Researcher: The target is the YdaS antitoxin of the YdaST toxin-antitoxin system, from Enterobacteriaceae: MTLEDDKKAALKLAGHALYGERWQTELGRELGLSDGRRIRQWLSGDRNIPEGVMKDISRLLAEKKLEIERVIAGFPQIPD

The starting antibody Fv, numbered sequentially along each chain, is: VH: EVQLVESGGGLVQPGGSLRLSCAASGYNIGLLPIHWVRQAPGKGLEWVARVDPVRGTTSYNQKFKGRFTLSVDNSKNTAYLQMNSLRAEDTAVYYCARGSLEWWGQGTLVTVSS VL: DIQMTQSPSSLSASVGDRVTITCRSSQSLPEWILFMLLHWYQQKPGKAPKLLIYTASLLLSGVPSRFSGSGSGTDFTLTISSLQPEDFATYFCSQDLNNVYTFGQGTKVEIK

In silico complex, binder last:
């Protein structure tokens, strides 16, 4: 197992968690990419995933987590 | 308005027990994790325990070696920290906090002294 | 055991100064994983801590933009670009791994 293999796995898991099945398109859009080619290159290993991209994904996951917690905290309380 | 209010602090002799309460209002305590964090006078923060009430899992700082037990009573919208076999070094303000530690109560002081 | 080492332990500064506080993790994990685990808190005397920065760089709602966080390797920084009177406080970092939380010792920022 290499560090790059760990990054690829994390990219795929994070992408699915953030965006579901169309995550390559949506993540590409979020990262300012014109299409999904760069993400495919990362997943294939043709290019290494920059550390900055991994940090951006960490930030996106954190934002989503806090949003979900806020939504959950606002769920209606059941009357006694 | 979300609030967490700790209570149950006070003076106790070494070897004694106390139960701290963390009463939540403005949200359902059963939906997000609750933590206890303490701070000895003039010292830094020390994490004590966490419960995820949805999964029913708890984690404890091993330093306390099973002396402390965290629980949640959903019907009272309250979390508890049962502290047993108290020692002088347990003297601290005890805070409860929720979720990713993004919301904290005001704390309750526990003083362990003979 | 995870250790979080902050530096400096205290500092004196004037309003308008740029202030940098460092937190070092004892964990040997990839930088982007440690980035996810590192958080910053502000505590004023007599008050509970307040979460400022989540996952090294994400500012919580209502936190002024003069606060920023970054990291490289196992070293993470909190920066206040232009210190304001309300920023005199003690700052803590934390790390959570496997549902275990550890705080740094704190950095007290005092008025010069």
């Amino acid at each position: 197992m290499t560090l790059e293999d760990d990054k690829k796995a994390a990219l795929k898991l994070a992408g699915h968690a953030l965006y579901g099945e169309r995550w390559q398109t949506e993540l590409g859009r979020e990262l300012g990419l014109s299409d999904g080619r760069r993400i495919r290159q990362w997943l294939s290993g043709d290019r290494n995933i920059p550390e900055g991209v991994m940090k951006d994904i960490s930030r996106l996951l954190a934002e989503k987590k806090l949003e979900i917690e806020r939504v959950i905290a606002g769920f209606p309380q059941i009357p006694d | 308005e979300v609030q967490l209010v700790e209570s149950g602090g006070g003076l106790v002799q070494p070897g004694g027990s106390l139960r701290l309460s963390c009463a939540a209002s403005g949200y359902n305590i059963g939906l997000l994790p609750i933590h206890w964090v303490r701070q000895a006078p003039g010292k830094g923060l020390e994490w004590v325990a966490r419960v995820d009430p949805v999964r029913g899992t708890t984690s404890y700082n091993q330093k306390f070696k099973g002396r402390f037990t965290l629980s949640v009573d959903n019907s009272k919208n309250t979390a508890y920290l049962q502290m047993n076999s108290l020692r002088a070094e347990d003297t601290a303000v005890y805070y409860c906090a929720r979720g990713s530690l993004e919301w904290w109560g005001q704390g309750t002081l526990v003083t362990v002294s003979s | 055991d995870i250790q979080m080492t902050q530096s400096p332990s205290s500092l004196s500064a004037s309003v308008g100064d740029r202030v940098t506080i460092t937190c070092r993790s004892s964990q040997s994990l990839p930088e982007w994983i440690l980035f996810m685990l590192l958080h910053w808190y502000q505590q004023k005397p007599g008050k509970a801590p307040k979460l400022l920065i989540y996952t090294a760089s994400l500012l919580l709602s209502g936190v002024p933009s003069r606060f920023s966080g970054s990291g490289s390797g196992t070293d993470f920084t909190l920066t206040i670009s232009s210190l304001q009177p309300e920023d005199f406080a003690t700052y803590f970092c934390s790390q959570d791994l496997n549902n275990v939380y550890t705080f740094g010792q704190g950095t007290k920022v005092e008025i010069k």

Modeller: All structures and binding effects here are computed rather than measured, so they may be mistaken.

Researcher: What does H:G26A do, in the heavy chain's CDR-H1?

Modeller: Predicted binding is unchanged. Glycine only grazes the target's Ala73, and so does alanine, so the added methyl finds little to do. The starting design stays.

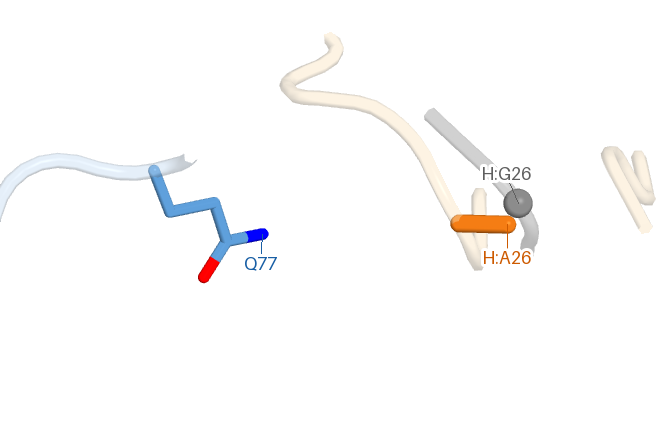
H:G26A near the target's Gln77, with old side chains gray, new ones orange and target residues blue in all close-ups. Each close-up shows one of several predicted models, with close polar atoms joined by dashes; the description keeps to bonds found in a majority of the models.

Researcher: And L:T55V, in the light chain's CDR-L2?

Modeller: Predicted affinity holds about level, so it is not kept. Valine resembles threonine in shape and rests against the same target residue, Ala62. L:Leu58 adds a contact with the target's Arg59, without evident benefit.

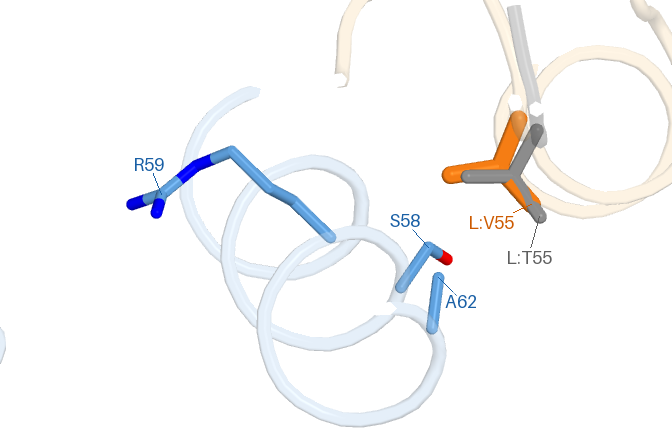
L:T55V with the target's Ser58, Arg59 and Ala62.

Researcher: What about L:T55A?

Modeller: Predicted affinity increases greatly, making this the best design so far. Alanine only brushes Ala62, while L:Trp32 gains packing on the target's Lys55. Threonine and valine both branch close to the backbone, and losing that bulk may let the light chain settle better against the helix.

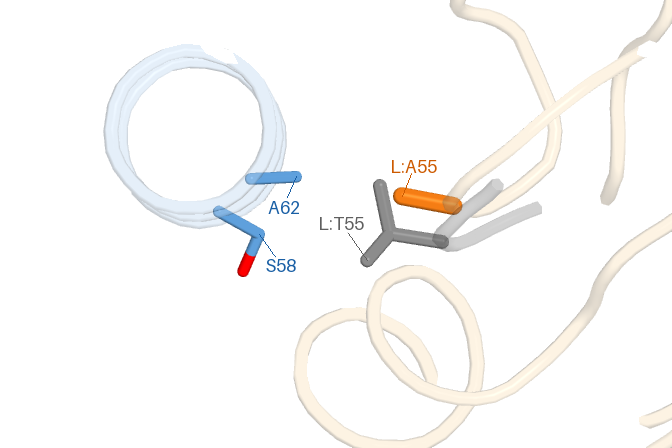
L:T55A with the target's Ser58 and Ala62.

Researcher: Building on that, how does H:S100T fare in CDR-H3?

Modeller: It comes out behind in the prediction. Threonine keeps serine's hydrogen bond to the target's Glu69 and adds packing on Lys65, so the contacts don't explain the loss.

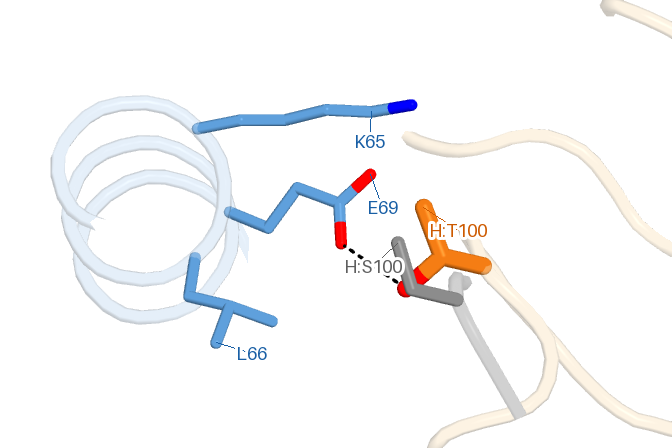
H:S100T with the target's Lys65, Leu66 and Glu69.

Researcher: Suppose H:G99D and H:S100G come together.

Modeller: Predicted affinity falls sharply, and no reliable pose emerges. Aspartate puts a negative charge where H:Gly99 skims Glu69, and glycine removes the hydroxyl of H:Ser100, a partner for that glutamate. Either could hurt, and this variant cannot separate them.

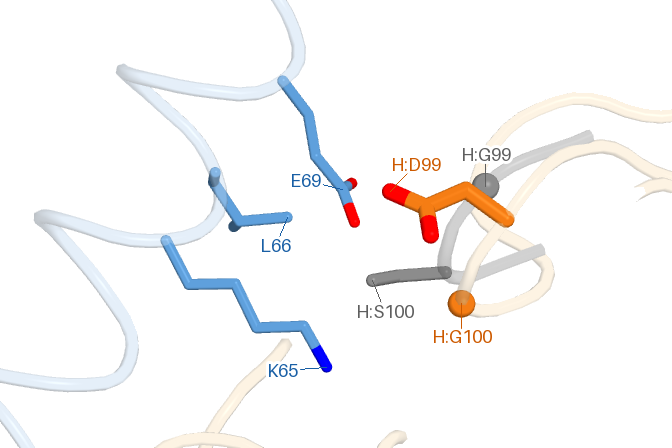
H:G99D and H:S100G laid onto the earlier design's pose, with the target's Lys65, Leu66 and Glu69.

Researcher: What happens with H:L32V, in CDR-H1?

Modeller: It is predicted to bind more weakly. Leucine spans the target's Glu69, Ile72 and Ala73, whereas the shorter valine reaches only Ala73. L:Trp32 also loses contact with the target's Ala10. Leucine's reach seems to matter here.

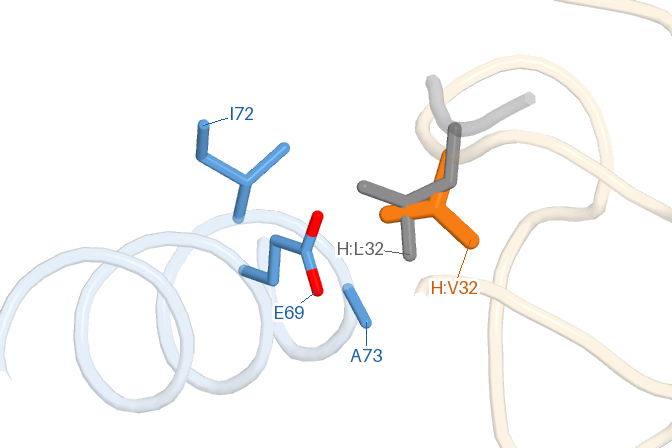
H:L32V with the target's Glu69, Ile72 and Ala73.

Researcher: How about L:Y54F, in the framework?

Modeller: Predicted binding is essentially unchanged, and tyrosine stays. Phenylalanine gives up the hydrogen bond to the target's Lys65 but still lies against Ala62 and Leu66, suggesting that the ring matters more than the hydroxyl.

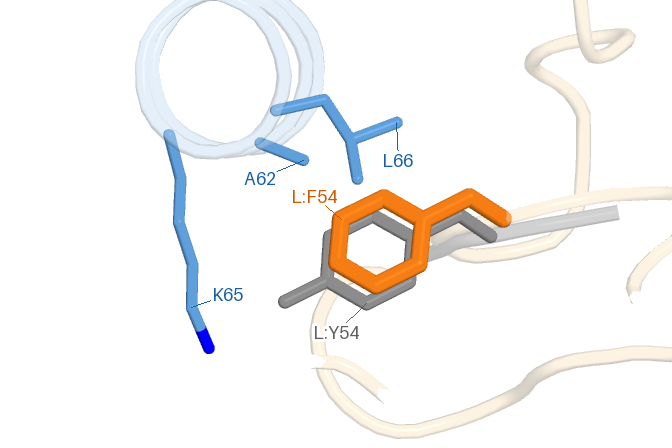
L:Y54F with the target's Ala62, Lys65 and Leu66.

Researcher: What does L:W32Q do in CDR-L1?

Modeller: Predicted affinity decreases steeply, and the model cannot place the binder with confidence. Tryptophan covers the target's Lys7, Ala10, Met54 and Lys55, with a backbone hydrogen bond to Ser58. A smaller, polar glutamine probably cannot replace that broad nonpolar face.

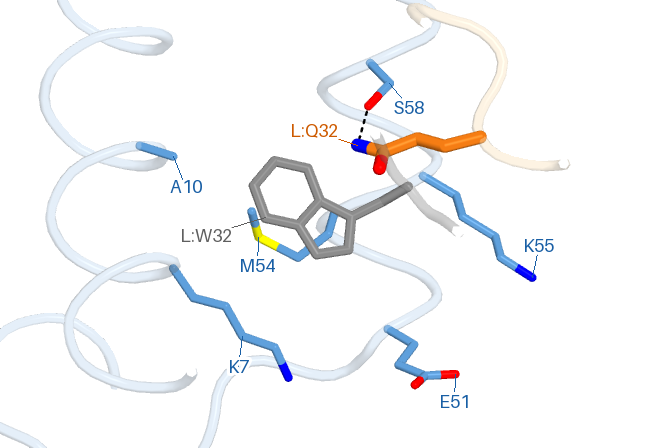
L:W32Q with target residues including Lys7, Ala10, Met54 and Lys55.

Researcher: And H:G99D alone?

Modeller: It comes out far behind in the prediction, again without a trustworthy pose. This mutation is therefore damaging even with H:Ser100 intact. Repulsion from Glu69 is plausible, as is a lack of room where glycine sits.

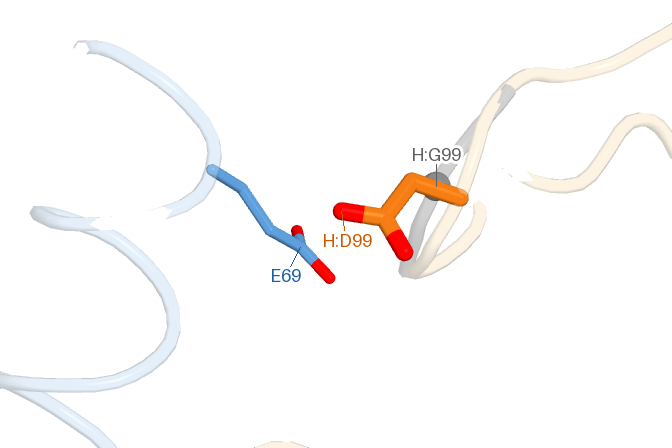
H:G99D laid onto the earlier design's pose, with the target's Glu69.

Researcher: What of H:N28V with L:M36T, in CDR-H1 and CDR-L1?

Modeller: Predicted binding is greatly reduced, and the pose is uncertain. H:Asn28 makes only glancing contact with the target's Gln77, while L:Met36 leans on Ser58. Both replacements are branched and could alter their loops, but neither can be singled out.

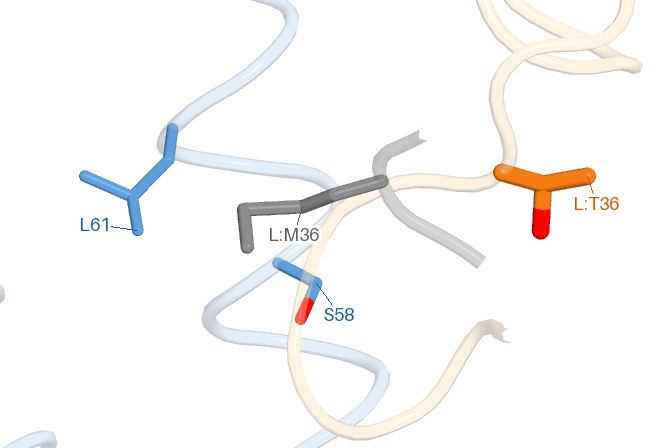
L:M36T with the target's Ser58 and Leu61.

Researcher: How does L:W32H compare?

Modeller: It is predicted to bind much more weakly, with no dependable pose. Histidine is aromatic, but smaller and more polar than tryptophan. Taken with glutamine, this suggests that the patch around Ala10 and Met54 needs a large hydrophobic ring.

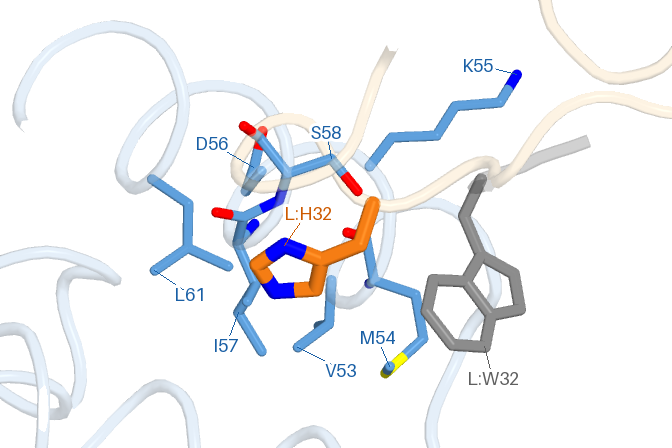
L:W32H laid onto the earlier design's pose, with target residues including Met54, Lys55 and Ser58.

Researcher: What about L:L60F, in CDR-L2?

Modeller: Predicted affinity falls. Phenylalanine presses on the target's Leu66, which leucine hardly reaches, and L:Tyr54 loses its hydrogen bond to Lys65. That bond seems dispensable given L:Y54F, so its loss may instead signal crowding by the new ring.

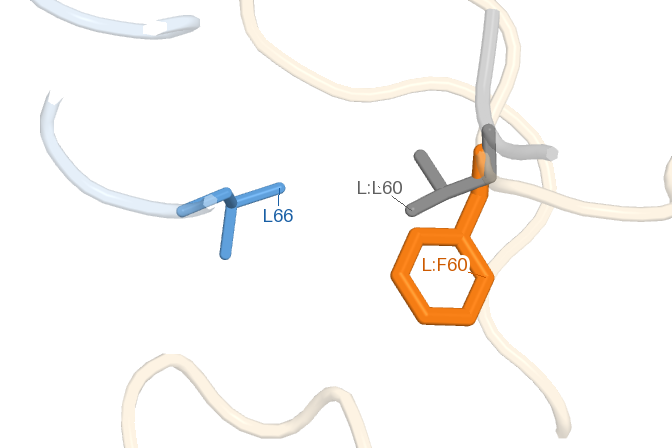
L:L60F with the target's Leu66.

Researcher: And H:L31G together with L:F35K?

Modeller: The pair comes out well behind in the prediction, by a large margin. Glycine gives up most of H:Leu31's packing on the target's Ile72. Lysine keeps L:Phe35's contact with Lys55 and adds Ser58, but brings positive charge near a target lysine. Either mutation could be responsible.

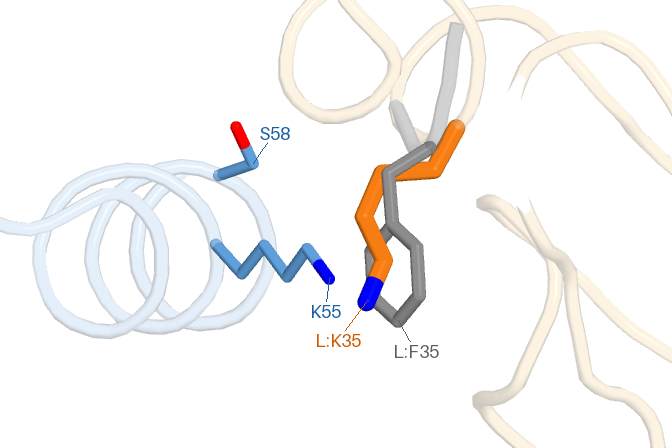
L:F35K with the target's Lys55 and Ser58.

Researcher: What does H:E102R do in CDR-H3?

Modeller: Predicted affinity rises, and this becomes the best design so far. The original glutamate sits near the like-charged Glu69. Arginine forms a salt bridge there, packs on Leu66 and hydrogen-bonds to its backbone, apparently outweighing the nearby positive charge of the target's Arg70. CDR-H1 also gains contacts: H:Gly26 and H:Asn28 form backbone hydrogen bonds with the target's Gln77 and Phe75, respectively, and H:Tyr27 meets Gly74.

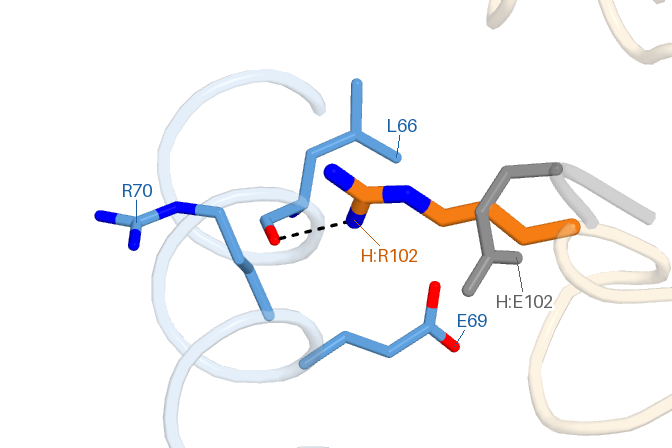
H:E102R with the target's Leu66, Glu69 and Arg70.

Researcher: With that arginine in place, what about L:L97Y in CDR-L3?

Modeller: Predicted binding is about the same, so leucine stays. Neither side chain makes lasting contact with the target.

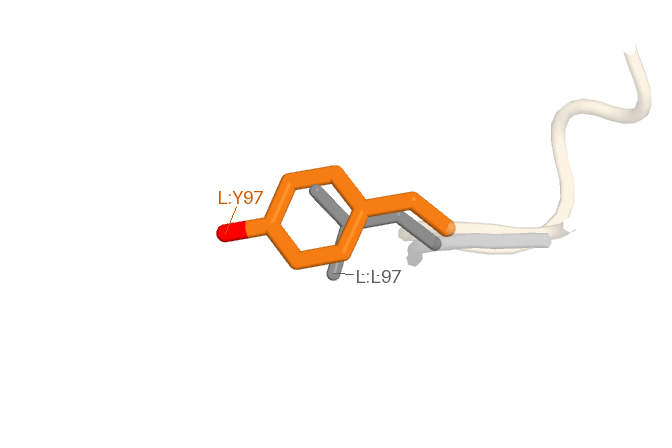
L:L97Y, with no target residue close enough to draw.

Researcher: How do H:R98L and L:A55P fare together?

Modeller: Predicted affinity decreases markedly. In CDR-H3, H:Arg98 packs on Ala73 and hydrogen-bonds to its backbone, and leucine does neither. Proline increases contact with Ala62, where less bulk seems preferable. H:Tyr27 shifts from Gly74 to Ala73 and H:Ser100 gains a hydrogen bond to Lys65, but the CDR-H1 backbone bonds to Phe75 and Gln77 disappear. The two mutations' shares are unknown.

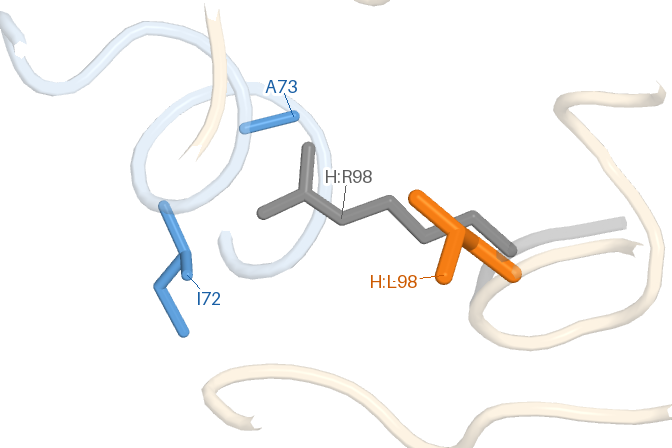
H:R98L with the target's Ile72 and Ala73.

Researcher: What happens with H:G26I and L:F35M?

Modeller: Predicted binding is improved, giving a new best design so far. Isoleucine retains the backbone bond to Gln77, and H:Ser25 adds another hydrogen bond to that residue. Flexible methionine touches both Lys55 and Ser58, where phenylalanine meets only Lys55, and L:Met36 gains the target's Leu61. The fit may be closer at both sites, but the credit belongs to the pair.

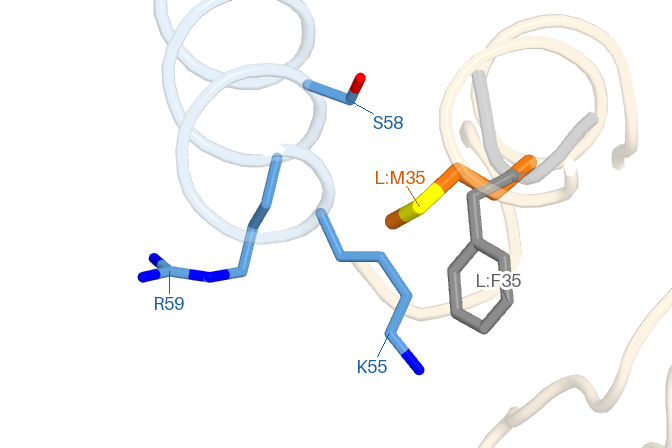
L:F35M with the target's Lys55, Ser58 and Arg59.

Researcher: And H:G99V with L:Y54F?

Modeller: This variant is predicted to bind far more weakly. Valine pushes against Glu69, which glycine only skims, and phenylalanine trades the Lys65 hydrogen bond for packing. L:Trp32 picks up the target's Leu3 and Glu51, but H:Ser25 and H:Ile26 lose their bonds to Gln77, and H:Tyr27 leaves Gly74. Since L:Y54F alone is neutral in an earlier design, valine is the likelier cause. With the aspartate result, that points to limited room at H:Gly99.

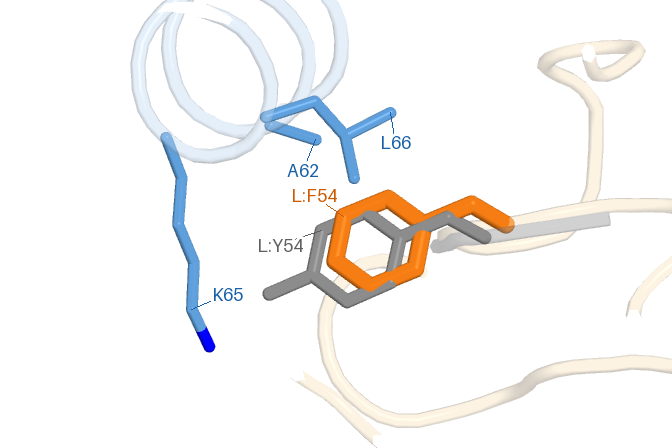
L:Y54F with the target's Ala62, Lys65 and Leu66.

Researcher: Which design is best overall?

Modeller: The one carrying L:T55A, H:E102R, H:G26I and L:F35M. Its modelled interface is confident, and its predicted affinity is far above the starting design's: VH: EVQLVESGGGLVQPGGSLRLSCAASIYNIGLLPIHWVRQAPGKGLEWVARVDPVRGTTSYNQKFKGRFTLSVDNSKNTAYLQMNSLRAEDTAVYYCARGSLRWWGQGTLVTVSS VL: DIQMTQSPSSLSASVGDRVTITCRSSQSLPEWILMMLLHWYQQKPGKAPKLLIYAASLLLSGVPSRFSGSGSGTDFTLTISSLQPEDFATYFCSQDLNNVYTFGQGTKVEIK

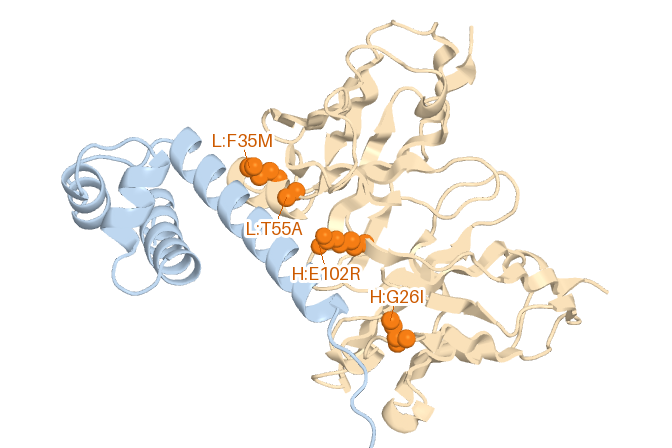
The final complex, with the target pale blue, the binder pale orange and side chains that differ from the start as orange spheres.

Researcher: So what does this target want from a binder?

Modeller: On the light chain, the predictions favor a large hydrophobic ring, L:Trp32, over the target's Ala10, Met54 and Lys55. They also favor a small L:Ala55 facing Ala62, and tolerate either tyrosine or phenylalanine at L:54, against Ala62 and Leu66.

On the heavy chain, they favor meeting the target's Glu69 with a positive H:Arg102 and a small hydrogen-bonding H:Ser100, keeping H:Gly99 free of a side chain, and letting H:Leu32 reach Ile72 and Ala73. H:Ile26 and L:Met35 are favored as a pair. H:Leu31, H:Arg98, L:Met36 and the CDR-H1 backbone bonds to Phe75 and Gln77 look worth preserving, though none is tested in isolation.

The predictions argue against acidic residues near Glu69, smaller side chains at L:Trp32 or H:Leu32, and added bulk at H:Gly99, H:Ser100 or L:Leu60, even when that bulk makes a new contact.